The nanobody covers a surface of helices, strands and loops on a DUF4347 domain-containing protein from Actinomycetes, where nonpolar side chains lie among charged ones. All structures and binding effects here are model predictions, and experiments could show otherwise.

Target: MSTPVPSLNVASPDCAEAFFAGRAARCVNLRHAGSLAELRTVLEGHLNTVGSPATLDLLGHSTREHHLLRLGDTPINMLDPTVARFFHALAEARLLPRLRITAVRLLGCETAVTEAGQRTLRMLARTLDLPVFGTLKPLLKSHSTADGFNPAFTHILVEASAFS

Starting nanobody: QVQLQESGGGLVQAGSSLRLACAATGSKFIFSTIGWYRQAPGKQRGMVAIIGRRGSTYYADSVKGRFTISRDNAKNTVYLQMNSLKPEDTATYYCHAAYWSLRGGIELFTQYWGQGTQVTVSS

Predicted complex (target, then binder):
């Protein structure tokens, strides 16, 4: 019997109502970011908190064609130089290790299914030097709890290292 | 049962060096993150230095150039070499390590704090 892994949940604003309909009012660690700059602001704001999340969970809709996680209108595509520079800057600042975050999870629909999705997961894991996970399935309300991603469904997660 | 045991603290004069060690016993897990934190009385625990599983490091501005973190994976031990110590470095120093994995669909998250070792730097 597993307990929920503590996570820092950062949701795209256009997704929070749909995915977390019953959770948004009760989730203590839910934050919103509609851009990469807002994501960095959220992360920096947590450097002085007493919480120690085990994972960074990014929640958003996936792009229609390649199933890349979006924050607002920004797909997380590591072939986009602006996106790649952003995550390299996070890595250089060691921002996630300073938050004691030990893994990143891209919680959109089927973020680990397409070739483009798998490539961006691999590039993120290499850049951040952390395990990075995507999803094999569309996300449903049952995949979440008030505390974040439902650990009963971790079987839909796959680590980037599985795509060699 | 994994335990973190810090050692190497003590009372020294300003300008001296100390080497702290944090030994992990009871398991040979490869920690995803490991680092040193310190807390002076009445203050919050703050990050001093962290080291990643591939050896990348990060230091608080207040210790850059004076402190060096390293790890010995064969001994499952992490060290903090503290040079040019100042009275402001006086604190209890804690080791923290964390491991997260997903094996066979089973989530495993574990983090450990040591009991702390006192470093006192007199002028």
């Amino acid at each position: 019997m597993s307990t929920p892994v503590p996570s820092l949940n950062v949701a795209s604003p256009d997704c929070a109502e749909a995915f977390f309909a019953g959770r948004a009012a009760r989730c203590v660690n839910l934050r919103h970011a509609g851009s990469l700059a807002e994501l960095r602001t959220v992360l920096e704001g947590h450097l002085n908190t007493v919480g120690s999340p085990a994972t960074l969970d990014l929640l958003g809709h996936s792009t229609r064609e390649h199933h890349l996680l979006r924050l607002g209108d920004t797909p997380i595509n590591m072939l986009d130089p602006t996106v790649a520079r952003f995550f390299h800057a996070l890595a250089e600042a060691r921002l996630l290790p300073r938050l004691r975050i030990t893994a990143v999870r891209l919680l959109g629909c089927e973020t680990a299914v397409t070739e483009a999705g798998q490539r961006t997961l691999r590039m993120l894991a290499r850049t951040l030097d952390l395990p990075v996970f995507g999803t094999l399935k569309p996300l449903l309300k049952s995949h979440s709890t008030a505390d974040g991603f439902n650990p009963a469904f971790t079987h839909i997660l796959v680590e980037a290292s599985a795509f060699s | 049962q994994v335990q973190l045991q810090e050692s190497g603290g003590g009372l020294v004069q300003a300008g001296s060096s100390l080497r702290l060690a944090c030994a992990a016993t009871g398991s040979k897990f490869i920690f995803s993150t490991i680092g040193w934190y310190r807390q002076a009385p009445g203050k919050q625990r703050g990050m001093v230095a962290i080291i990643g599983r591939r050896g990348s490091t990060y230091y608080a501005d207040s210790v850059k150039g004076r402190f060096t973190i390293s790890r010995d994976n064969a001994k499952n031990t992490v060290y903090l070499q503290m040079n040019s110590l100042k009275p402001e470095d006086t604190a209890t120093y804690y080791c923290h390590a964390a491991y997260w994995s997903l094996r066979g669909g089973i989530e495993l998250f574990t983090q450990y704090w040591g009991q702390g070792t006192q470093v006192t730097v007199s002028s």

Numbering is sequential along each chain, not by an antibody scheme. Residues belong to the nanobody unless marked as the target's. Initially, CDR2 lies against target R94, P97, R98 and D129, while CDR3 reaches from target V5 and A54 to F133 and T154. Each mutant is built on and compared with the working design, the best sequence so far.

The sequence containing A98→E + G105→L is predicted to bind more loosely. In CDR3, A98 only grazes target T102, and the G105 backbone hydrogen-bonds to target T154. The mutant has no reliable pose. Leucine may hinder that close backbone approach, but the glutamate could also be responsible.

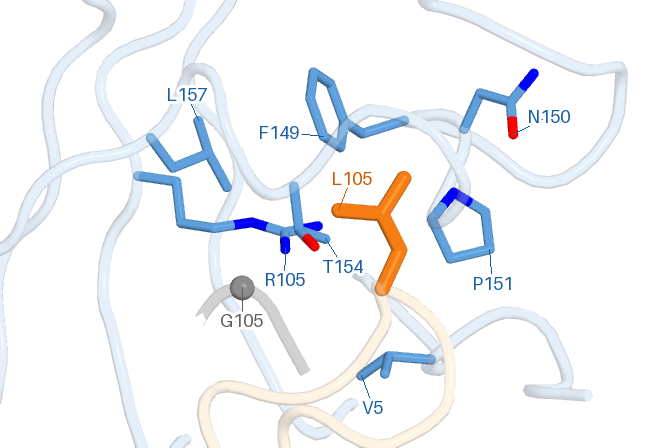
G105→L is laid onto the earlier pose near target P151, T154 and L157, with the old side chain gray, the new one orange and target residues blue. Throughout, dashed lines are the polar contacts of just the one model drawn; the description keeps to bonds found in a majority of the models.

For F109→I, the prediction is reduced binding. This CDR3 phenylalanine rests on target V5, P6 and A54, and with isoleucine the model cannot place the nanobody with confidence. The ring may provide coverage that this particular design needs.

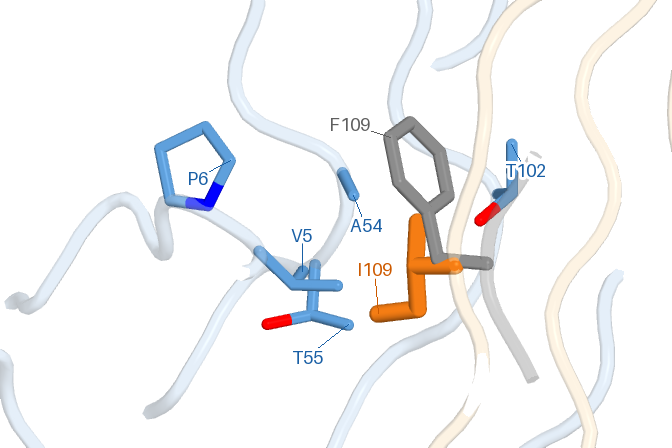
F109→I is shown with target V5, P6 and A54.

L108→E + Q111→D is a probable improvement and becomes the working design. Before and after, CDR3 position 108 has no lasting contact and 111 only brushes target S52, so local contacts do not explain the gain. Elsewhere, R53 gains packing on target D129 and L130, and S56 on target R94, while framework Y37 leaves target R100.

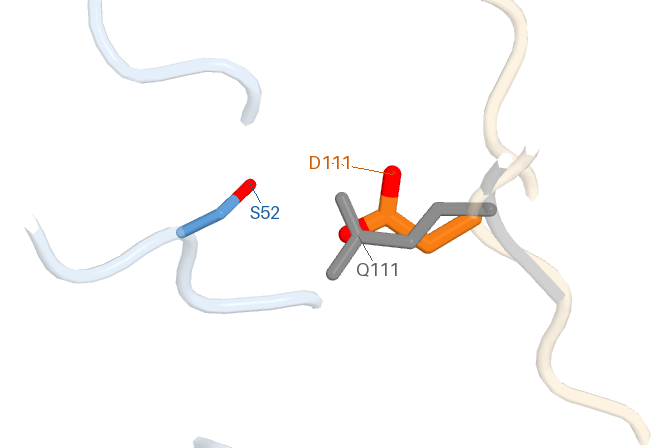
Q111→D is shown beside target S52.

In our computational screen, I50→A + R53→H greatly weakens binding, and no dependable pose remains. In CDR2, I50 packs against target P97 and R98, while R53 lies on target D129, L130 and P131 and forms a salt bridge with D129. Alanine offers less nonpolar surface and histidine is shorter and mostly uncharged, so either could contribute.

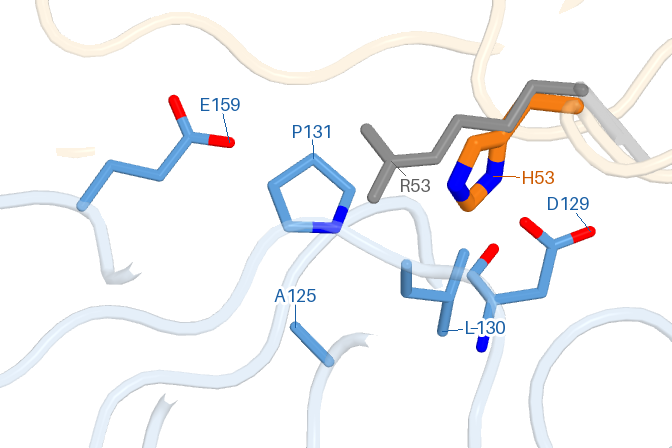
R53→H is overlaid on the earlier pose near target D129, L130 and P131.

The sequence containing Y58→E + Y99→R + L102→A is expected to bind far more loosely. Y58 in CDR2 leans on target R94 and R98. In CDR3, Y99 skims target T102, and L102 covers target F133, T154 and L157. Two packing side chains go at once, and the mutant's uncertain pose leaves the cause unresolved.

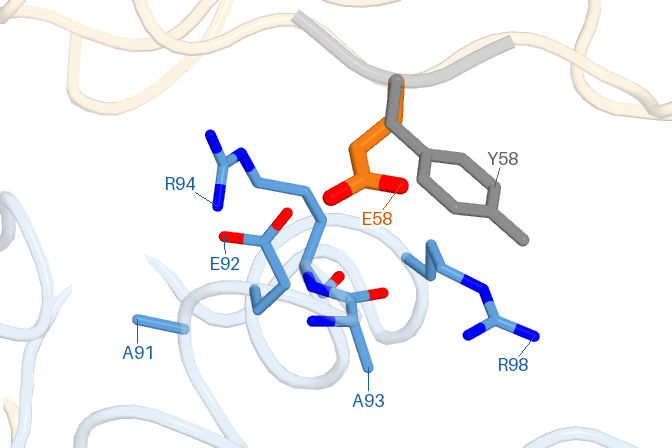
Y58→E is overlaid on the earlier pose near target R94 and R98.

For L102→V, the prediction is enhanced binding, and the valine is kept. It retains target T154 but gives up F133 and L157. Meanwhile, S32 in CDR1 gains a hydrogen bond to the target T102 backbone, R54 gains packing on target R126, and F109 leaves target P6. The shorter side chain may let the loops settle differently.

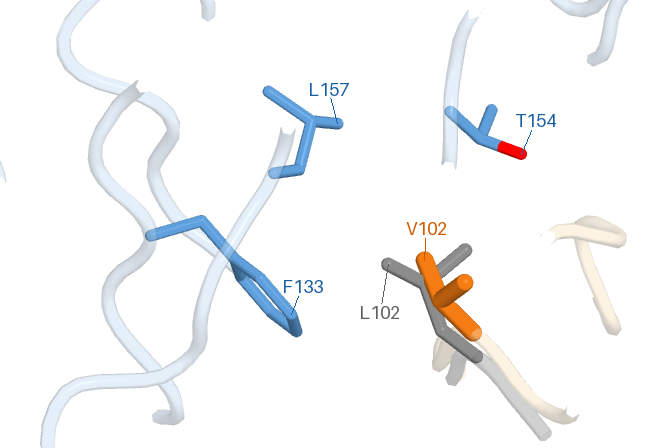
L102→V is shown with target F133, T154 and L157.

R53→L + Y58→E is a probable major impairment, with no credible pose. R53 by now makes only glancing contact with target D129, P131 and E159, whereas Y58 packs on target A93, R94 and R98. Losing the ring is a plausible cause, though the leucine is not tested separately.

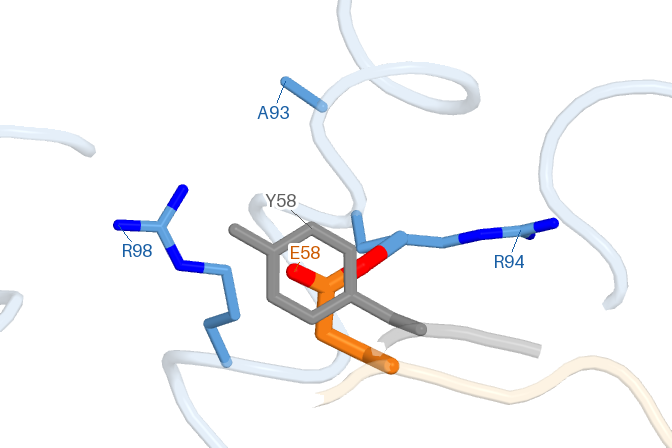
Y58→E is shown with target A93, R94 and R98.

In the screen, Y58→D is predicted to weaken binding sharply, again without a settled pose. An acid might seem suited to target R94 and R98, but with CDR2 as it stands, charge apparently cannot replace the tyrosine's packing.

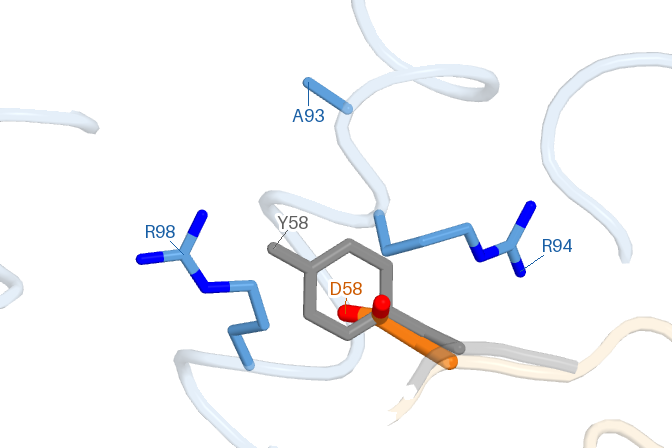
Y58→D is shown with target A93, R94 and R98.

The sequence containing W100→I + F109→G binds much more loosely in the model, which finds no convincing placement. In CDR3, W100 spans target T55, A103, R105 and F133, and its backbone hydrogen-bonds to target T102. F109 covers target V5 and A54. Removing both rings probably strips too much packing from this patch.

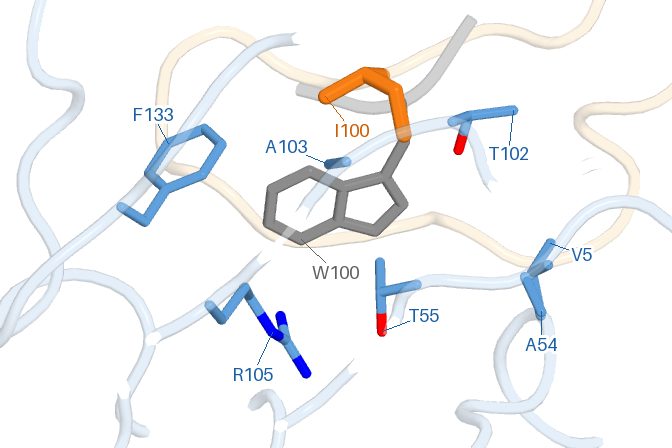
W100→I is shown with target T55, A103, R105 and F133.

For G104→P + I106→S, the call is enhanced predicted binding, and both are carried forward. In CDR3, proline packs on target H155, where glycine had no consistent contact. I106 only grazed target T154, whereas the S106 backbone hydrogen-bonds to it and to the target P151 backbone. The R103 backbone also bonds to target T154, although S32 loses target T102. Proline may stiffen the loop into a useful shape, but the two effects are not separated.

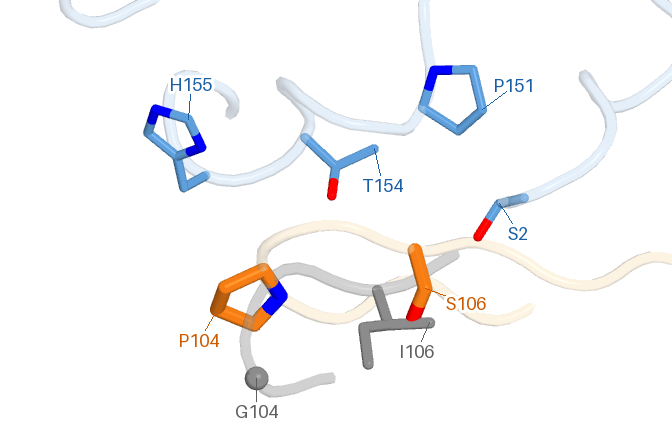
G104→P + I106→S is shown with target P151, T154 and H155.

W100→Y + F109→I is a probable improvement and joins the working design. Tyrosine keeps the packing on target V5, T55, A103 and F133 and adds a hydrogen bond to target R105. Isoleucine keeps target V5 and A54 and trades P6 for P53, which A98 now also contacts. Since F109→I alone was unfavorable earlier, its effect likely depends on its neighbors, perhaps including Y100.

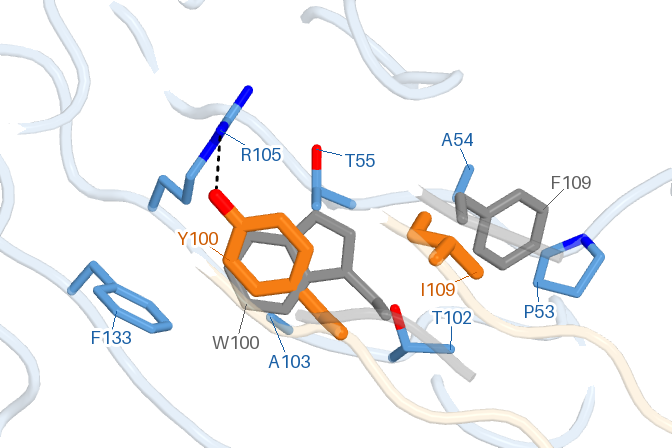
W100→Y + F109→I is shown with target P53, A54, R105 and F133.

In the screen, I50→R + R53→T is predicted to weaken binding. I50 packs on target P97, but arginine finds no stable partner, perhaps disfavored by nearby target R98. At 53, packing on target P131 gives way to a backbone hydrogen bond with target D129, and S56 loses its packing on target R94. The new bond apparently does not offset these losses.

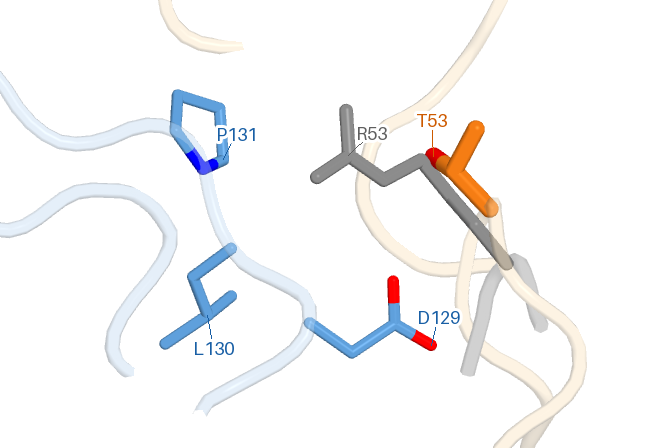
R53→T is shown with target D129, L130 and P131.

The sequence containing A98→L has about the same predicted affinity and is not adopted. Leucine keeps target P53 and also reaches target R100 and T102, while R53 loses target P131. There seems to be room for bulk here, but little reward.

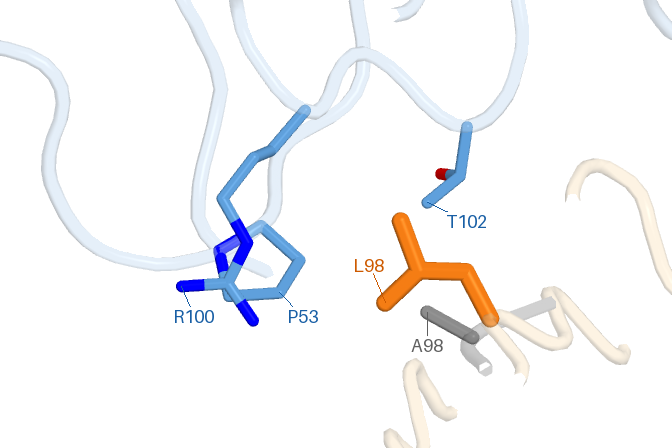
A98→L is shown with target P53, R100 and T102.

For G52→L + S56→T + Y58→D, the prediction is enhanced binding, and all three CDR2 substitutions are retained. G52 scarcely met target D129, whereas leucine packs on it and on target P97. T56 loses the serine's hydrogen bond to target R94 but still packs there, and it bonds to target D129 through both backbone and side chain. D58 keeps contact with both target arginines and forms a salt bridge with target R98. The G55 and Y59 backbones gain bonds to target D129 and R98, respectively, although framework K64 now brings a like charge near that arginine. Y58→D was strongly unfavorable alone, so L52 and T56 may supply the anchoring it needs, though the intervening CDR3 changes could also matter.

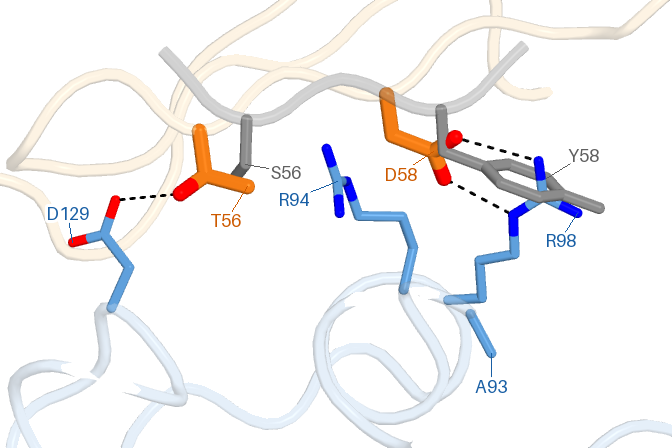
S56→T + Y58→D is shown with target R94, R98 and D129.

D58→Y + V102→L is a probable impairment. Tyrosine still packs on target R94 and R98, but the salt bridge and the Y59 backbone bond disappear. Leucine adds target L157 to the valine's contacts with target F133 and T154. The result fits both a useful salt bridge and the earlier preference for valine, without separating them.

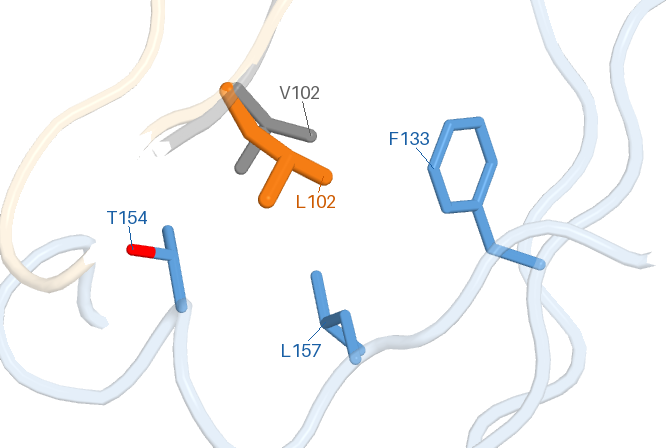
V102→L is shown with target F133, T154 and L157.

In the screen, A98→S + Y99→E is predicted to weaken binding. Serine loses the alanine's packing on target P53, and glutamate loses the tyrosine's light touch on target T102. S32 also leaves target T102, and L52 leaves target P97. These more polar residues may loosen the seating of the neighboring loops.

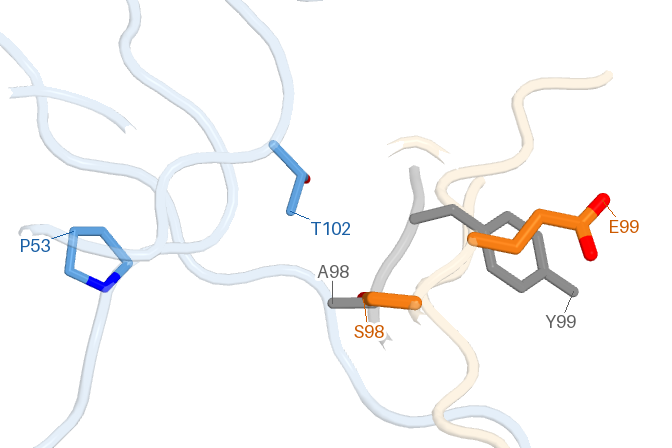
A98→S + Y99→E is shown with target P53 and T102.

The best design overall carries G52→L + S56→T + Y58→D + W100→Y + L102→V + G104→P + I106→S + L108→E + F109→I + Q111→D. It is predicted to bind far better than the start, with a confidently modelled interface in which D111 forms a salt bridge with target R100.

Final nanobody: QVQLQESGGGLVQAGSSLRLACAATGSKFIFSTIGWYRQAPGKQRGMVAIILRRGTTDYADSVKGRFTISRDNAKNTVYLQMNSLKPEDTATYYCHAAYYSVRPGSEEITDYWGQGTQVTVSS

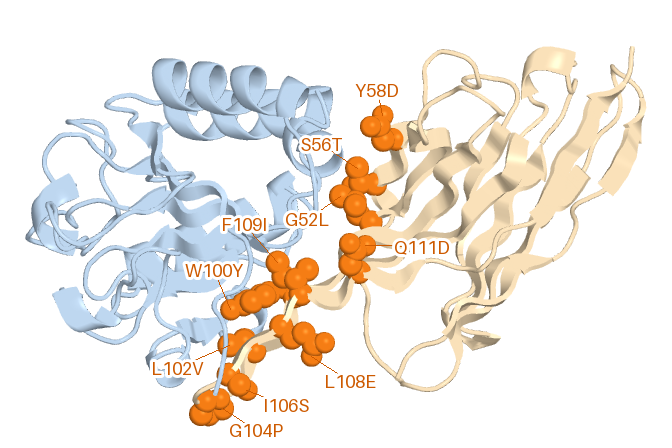
The final complex shows the target in pale blue, the nanobody in pale orange and side chains that differ from the start as orange spheres.

The predictions favor a binder that holds two regions. In CDR3, they favor an aromatic residue at 100, here tyrosine, against target F133 and R105, with nonpolar side chains at 109 and 98 on the target V5, P53 and A54 patch. Valine at 102 and the P104, G105 and S106 turn suit the surface around target T154 and H155, where the loop bonds through its backbone. Acids at 107 and 111 pair with target R105 and R100.

In CDR2, they favor L52 on target P97, T56 bonding to target D129, and D58 facing target R98, taken as a set. I50 and R53 are best retained, since every mutant altering either fares worse, though none isolates them. The predictions argue against an acid at 58 without that supporting set, removing both rings at 100 and 109 for isoleucine and glycine, making 98 and 99 polar together, and adding bulk at 98 or 102 merely to gain contacts.